Q: The target is a bacterial lysine 2,3-aminomutase, with this sequence: MIHFEHPDEITRQTVEAVRKLRSIGTICFSQSVFLKGVNDSYETLYKLFSRLVEIGIKPYYLFRCDPVKGAEHFIVDIKKEIEITTKLRASLSGLACPMYVIDVPGGSGKVPVPLNFWKYNLNTYKDFKEKHIHI

The starting design is a 90-residue minibinder: QRLRRGGIEAELRSDRLRVTVTSDPDRPVFITFRSRRDDEDFAVKVILHKHDGKLSLAVLIYFEDGTPVIFVEDPRAGSTVVIPVRRRRQ

Backbone model:
Amino acid sequence: MIHFEHPDEITRQTVEAVRKLRSIGTICFSQSVFLKGVNDSYETLYKLFSRLVEIGIKPYYLFRCDPVKGAEHFIVDIKKEIEITTKLRASLSGLACPMYVIDVPGGSGKVPVPLNFWKYNLNTYKDFKEKHIHI
Amino acid sequence: QRLRRGGIEAELRSDRLRVTVTSDPDRPVFITFRSRRDDEDFAVKVILHKHDGKLSLAVLIYFEDGTPVIFVEDPRAGSTVVIPVRRRRQ
């Protein structure tokens, strides 16, 4: 797993290192964390995940920041995170869009955060552009 | 191991990171160290950015997949911060 928080972290050395790993059959995955003021915009994360795929890294997880003492200003409002990740899921290819998760303390796993795409009646769902689709 | 990037001087020693903020950046500055301790690979990322017009320094320590251990400081230009490099209890 390779850790990226902003597209400016992708350097020529990054690209060369990934190319070497891939040449020996290594599959490269990445993890990112929402950080207010660093990457808490659709445009920044779209650029990051698109560039990662272009150089051969699969974005795997996008984490909500852990609530730790002193890090409160890095924590993004959950509604904003859901809005951004909904836009990313609608615009990025499936390979480029990471799973948006919360890392549960105590080893309970990485819990996917549900996005508001489904309406519970089995005949209707909202698409990524919030249009109602009838089956 | 010591690295320098626009507004930050950072030195990673065996169990701690020393960061000196040398200037007020106009965009986020990133420094990444990759290291190994006790047969475990880890990474330390230093981020200097501005939030609401004030400097903020974040140090993220990555051991495995999952969220990093995060330290946050509100430094001044010319100040030095020392951060312990340790694993979060799992």

Where does it sit?

A: Its strands and loops cover a site that mixes nonpolar target residues, including V33, V38, F63 and F74, with charged ones such as E5, E9 and D66. All structures and binding outcomes here are computed, and none has been checked by experiment.

Q: Trial 1 changes the binder's fifth strand: A to D at position 43, H to Y at position 49 and H to N at position 51. What happens?

A: Predicted binding is improved, and this becomes the parent sequence, the basis for further mutations. Y49 keeps target G37 and V38 but loses F74. N51 only grazes target K36 and G37, as D43 does H3. No single mutation can take the credit.

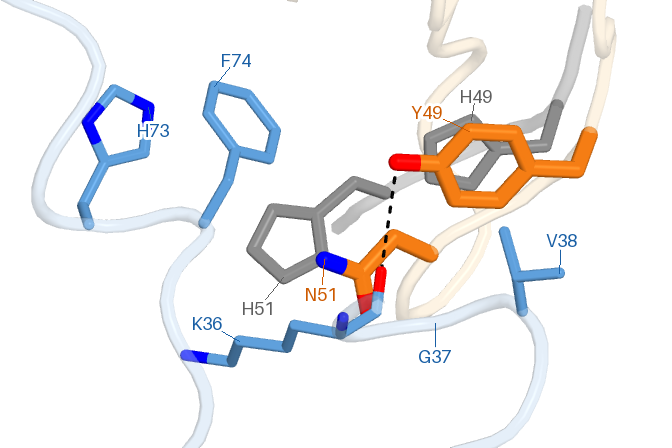
H to Y at position 49 and H to N at position 51 near target K36, G37 and V38, with old side chains gray, new ones orange and target residues blue. The close-ups each come from a single predicted structure, whose polar contacts are dashed; the discussion ignores those that don't recur across predictions.

Q: And trial 2, V to L at position 72, in the seventh strand?

A: The modelled interaction gets stronger, so L72 is kept. Both side chains rest on target F74, but the longer leucine may fit better. Binder D74 also gains a hydrogen bond to target H73.

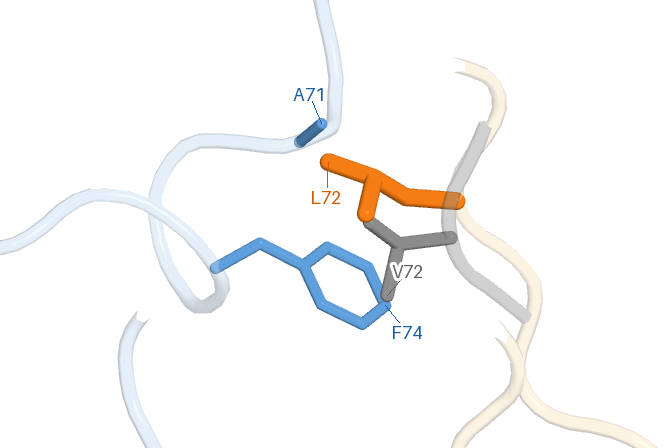
V to L at position 72, beside target A71 and F74.

Q: What about trial 3, L to S at position 60, in the sixth strand?

A: Computed binding goes down, and L60 stays. Leucine lies against target E5 and L35, whereas the small, polar serine holds neither, probably leaving a gap.

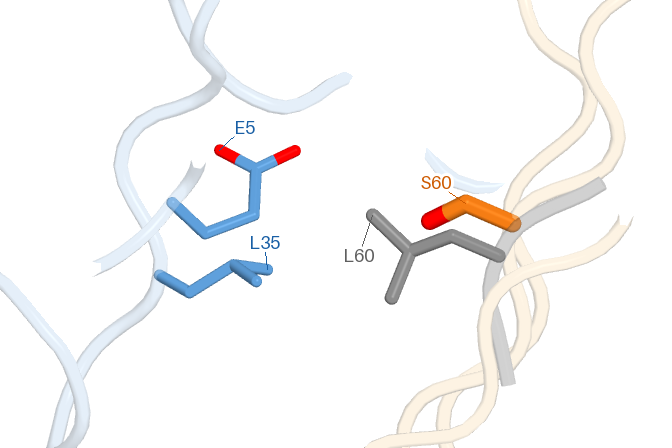
L to S at position 60, with target E5 and L35.

Q: Trial 4 is Y to N at position 49. How does it fare?

A: It brings a large predicted loss and is dropped. Asparagine still meets target V38 and hydrogen-bonds to the G37 backbone, but binder N51 loses target K36 and H73. The new bond apparently cannot replace the ring.

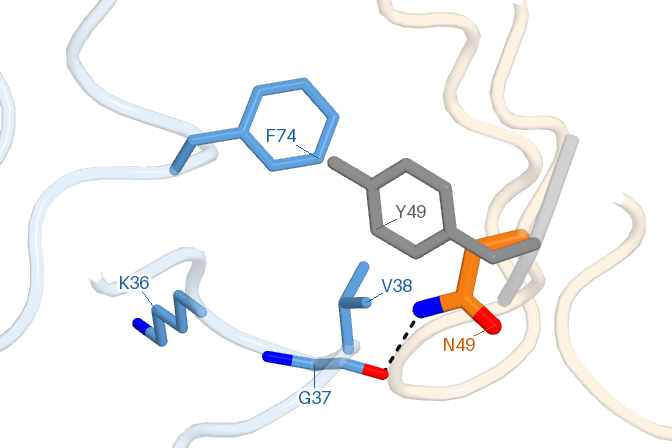
Y to N at position 49, near target G37 and V38.

Q: And N to H at position 51, in trial 5?

A: Predicted binding is reduced, so N51 remains. Histidine touches target K36 and G37 but lacks asparagine's hydrogen bond to the H73 backbone, suggesting that this bond matters.

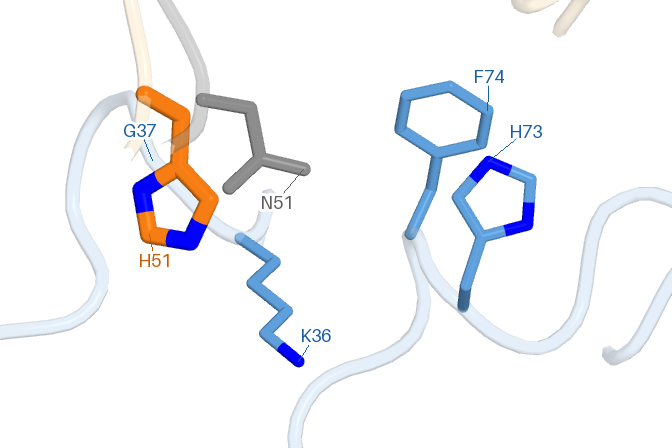
N to H at position 51, with target K36, G37 and H73.

Q: Trial 6 makes I to P at position 47, in the fifth strand. What follows?

A: Computed binding falls sharply, and the parent sequence stands. Isoleucine leans on target E5, while the variant cannot be placed reliably. Proline lacks a backbone NH and may disrupt the strand.

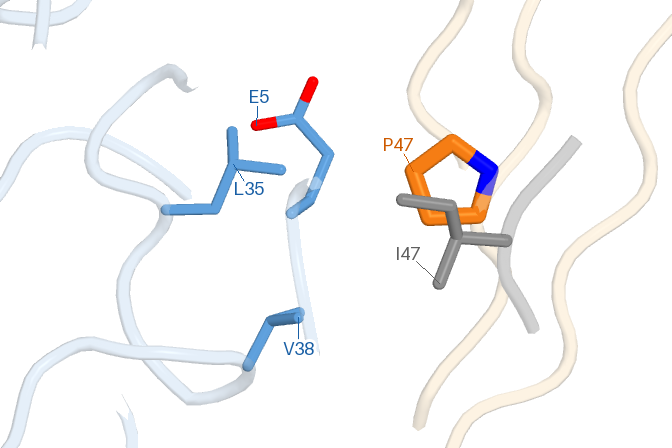
I to P at position 47, near target E5, L35 and V38.

Q: Trial 7 combines R to E at position 27, K to R at position 45 and L to V at position 72. The result?

A: The modelled interaction gets much weaker, and none is kept. In the parent sequence, loop residue R27 and strand residue K45 form salt bridges with target D8 and E9. The variant's placement is uncertain. Repulsion from target D8 is plausible but not isolated.

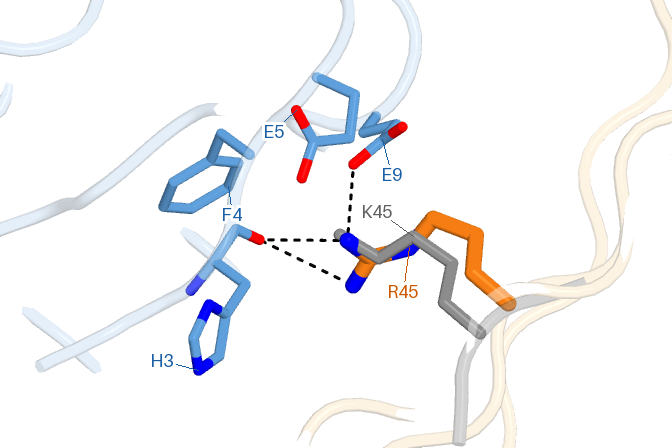
K to R at position 45, with target H3, E5 and E9.

Q: What of trial 8: Y to L at position 62, I to V at position 70 and R to Y at position 88?

A: Predicted binding is essentially unchanged, so the parent sequence stays. Position 62 loses its hydrogen bond to target E5, and loop position 88 its salt bridge to target D66. New contacts may compensate: V70 meets target C65 and P67, and Y88 meets target V68.

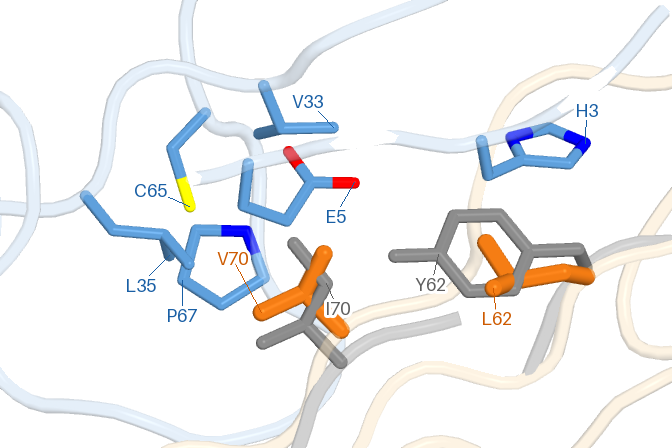
I to V at position 70 and Y to L at position 62, with target H3, E5, C65 and P67.

Q: Trial 9 is T to A at position 67, in a loop. What does it do?

A: It gives a predicted gain and is carried forward. Alanine keeps threonine's contacts with target F63 and D103, including a hydrogen bond from its backbone. Binder I70 now settles against target V33, C65 and P67, perhaps because the smaller residue allows closer seating.

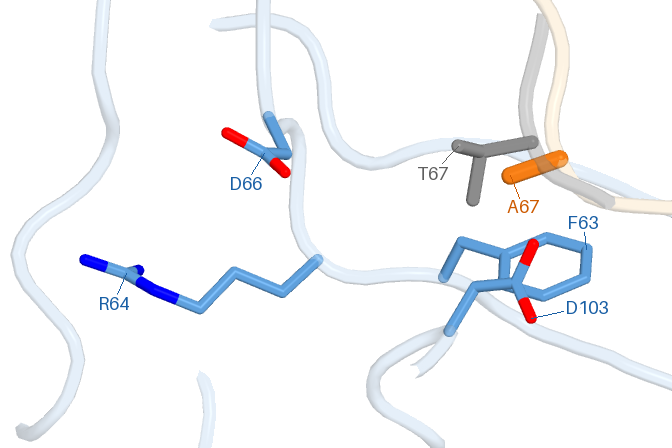
T to A at position 67, beside target F63 and D103.

Q: And trial 10, with D to E at position 52, D to G at position 65 and I to T at position 70?

A: Predicted binding is greatly reduced, and all are discarded. Loop positions 52 and 65 make little contact either way. T70 loses target V33 and P67, and binder L72 loses its backbone bond to target K69. Polar threonine may suit this nonpolar patch poorly, though the other mutations could contribute.

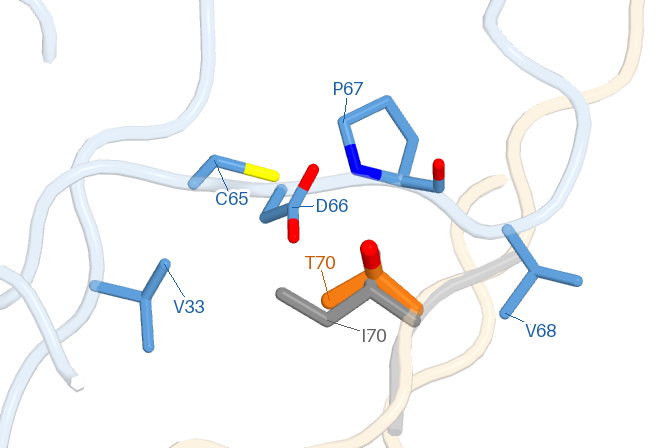
I to T at position 70, among target V33, C65 and P67.

Q: Trial 11 pairs N to D at position 51 with L to K at position 60. How does that go?

A: Computed binding drops steeply, so neither is adopted. No dependable pose emerges. Aspartate cannot donate asparagine's hydrogen bond to target H73, and lysine would bring charge beside target L35. Either could be responsible.

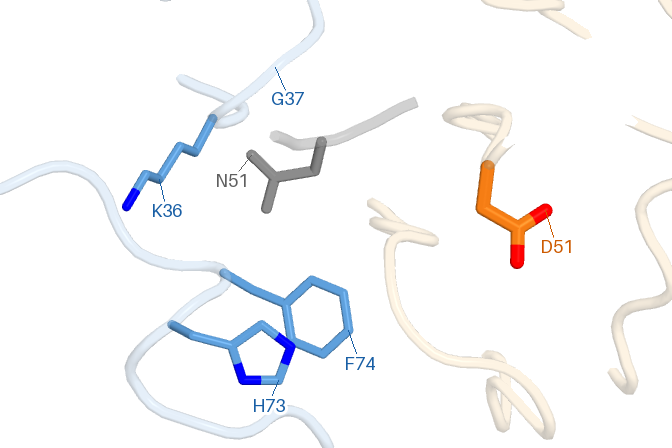
N to D at position 51, overlaid on the parent's pose near target K36 and H73.

Q: What about trial 12: G to V at position 66, F to L at position 71 and L to I at position 72?

A: The predicted loss is large, and the parent sequence holds. The binder shifts, with neither V66 nor L71 in lasting contact. I72 keeps target F74 but loses P67, G70 and the backbone bond to K69. The mutations' effects cannot be separated.

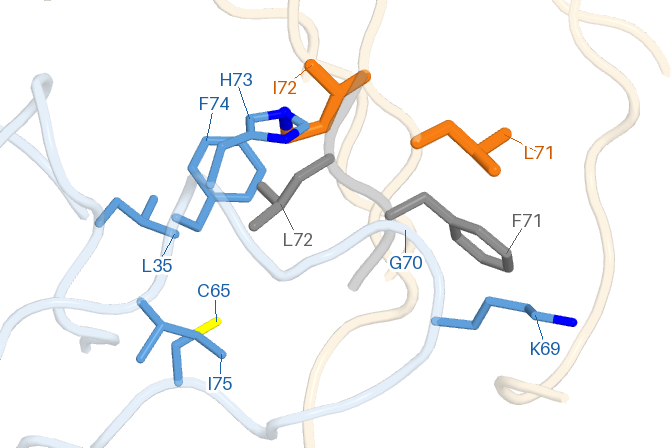
L to I at position 72 and F to L at position 71, with target K69, H73 and F74.

Q: Trial 13 has L to V at position 60 and Y to F at position 62, both in the sixth strand. The outcome?

A: The modelled interaction gets weaker, and both are dropped. The shorter valine only skims target L35. Phenylalanine keeps target H3 and adds V33, but lacks the hydroxyl that bonds to E5. Either loss may matter.

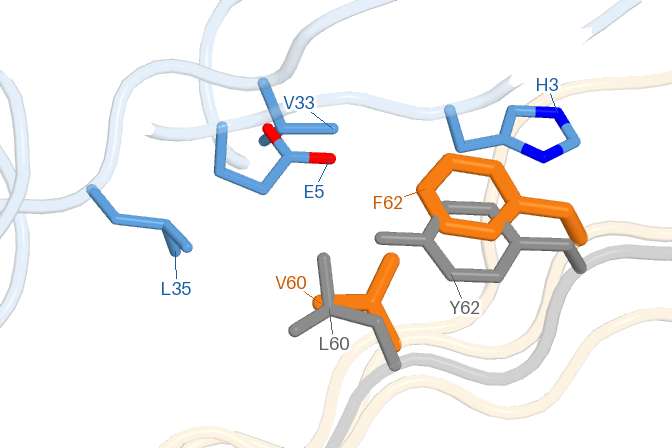
Y to F at position 62 and L to V at position 60, with target H3, E5 and L35.

Q: And Y to W at position 49, in trial 14?

A: Computed binding goes far down, so Y49 stays. Tryptophan adds target F74 to G37 and V38, but binder N51 loses target K36, and binder I70 loses target V33 and its backbone bond to V68. The bulkier ring may unseat these other contacts.

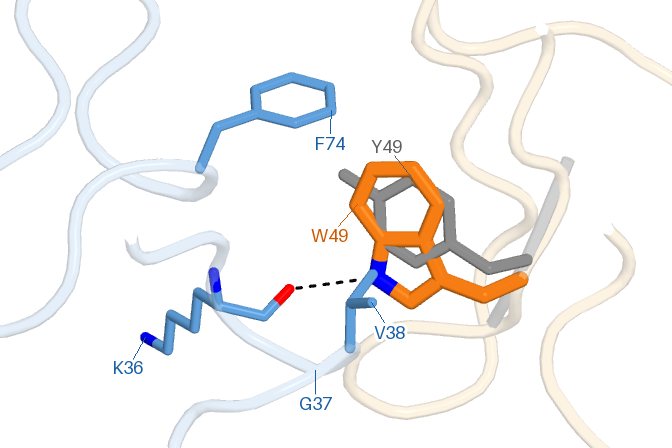
Y to W at position 49, near target G37, V38 and F74.

Q: Trial 15 is K to R at position 50. What happens?

A: Predicted binding is about the same, and K50 remains. Both positively charged residues merely brush target G37 from the fifth strand.

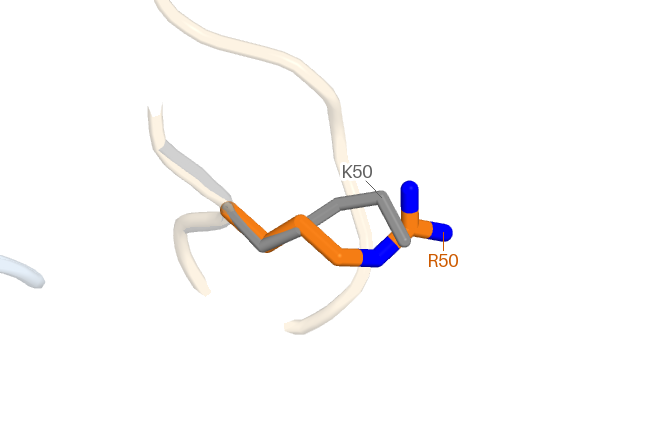
K to R at position 50, with no target residue near enough to draw.

Q: How about trial 16, F to Y at position 71 and P to V at position 75?

A: Computed binding goes up, and both enter the parent sequence. Y71 keeps target V68 and also reaches K69. Loop position 75 has no stable contact before or after, but removing proline could affect the backbone, so either mutation may help.

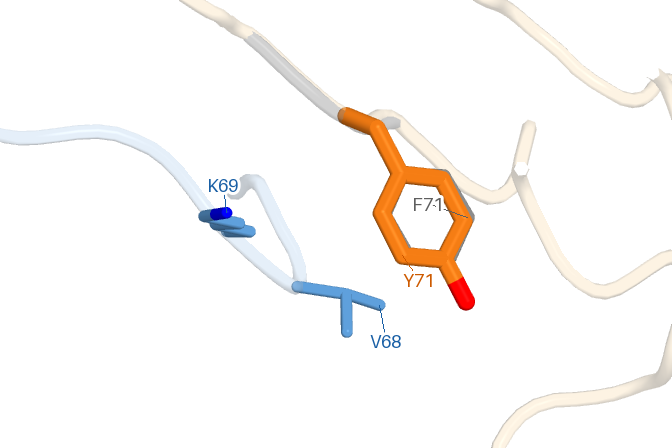
F to Y at position 71, beside target V68 and K69.

Q: And trial 17, E to R at position 73, in the seventh strand?

A: The modelled interaction holds roughly level, and E73 stays. Arginine gives up the salt bridge to target K69, and binder L72 loses its backbone bond there. The contacts do not explain why this costs so little.

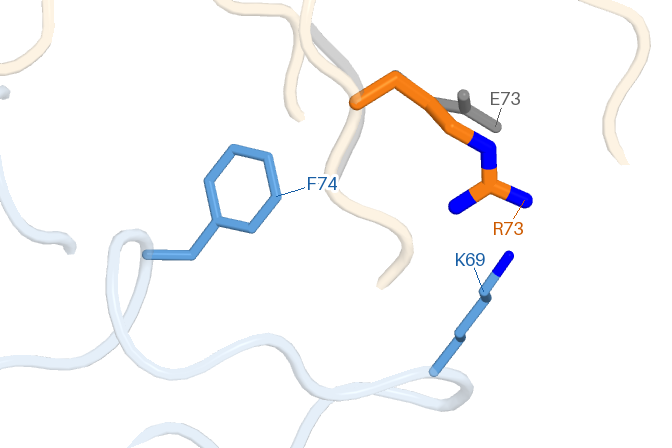
E to R at position 73, with target K69 and F74.

Q: Trial 18 makes F to Y at position 30, K to R at position 45 and I to S at position 47. What results?

A: A large predicted loss, so none is retained. From the fourth strand, F30 normally covers target H6, E9 and V38, while K45 and I47 meet target E9 and E5. The variant has no trustworthy placement, leaving the cause unresolved.

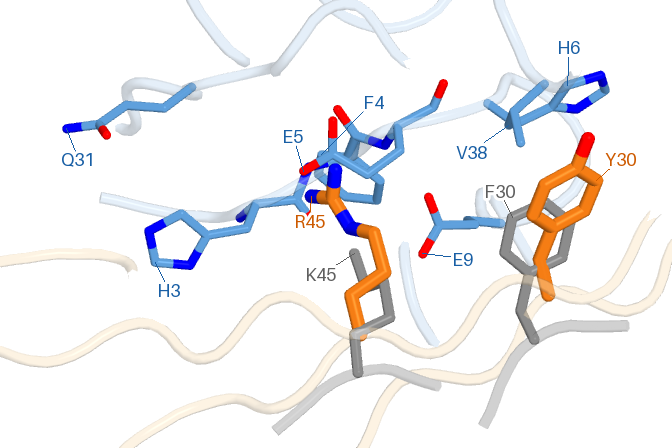
K to R at position 45 and F to Y at position 30, overlaid on the parent's pose near target H3, H6 and E9.

Q: Which design is best overall?

A: The one from trial 16, with a confidently modelled interface and predicted binding far above the start. It carries D43, Y49, N51, A67, Y71, L72 and V75: QRLRRGGIEAELRSDRLRVTVTSDPDRPVFITFRSRRDDEDFDVKVILYKNDGKLSLAVLIYFEDGAPVIYLEDVRAGSTVVIPVRRRRQ

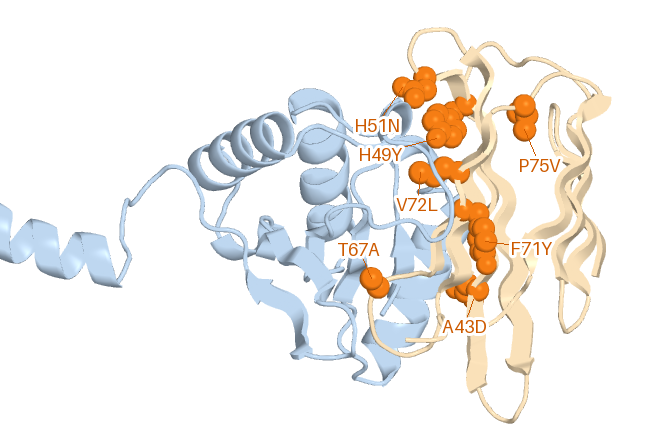
The final complex, with the target pale blue, the binder pale orange and side chains that differ from the start as orange spheres.

Q: What does this target want from a binder?

A: The predictions favor a strand whose backbone pairs with target V68 and K69, with nonpolar I70 against target V33, C65 and P67, aromatic Y71 over target V68, and L72 on target F74. They also favor leucine at position 60, alanine at 67, a hydrogen-bonding asparagine at 51, and tyrosine at 49 over smaller asparagine or larger tryptophan.

Binder F30 and I47 add packing, while K45, Y62 and R88 engage target E9, E5 and D66, although those three are never changed alone. The predictions argue against proline at 47, serine at 60 and histidine at 51, and, less certainly, against a polar residue at 70 or new charges at 51 and 60.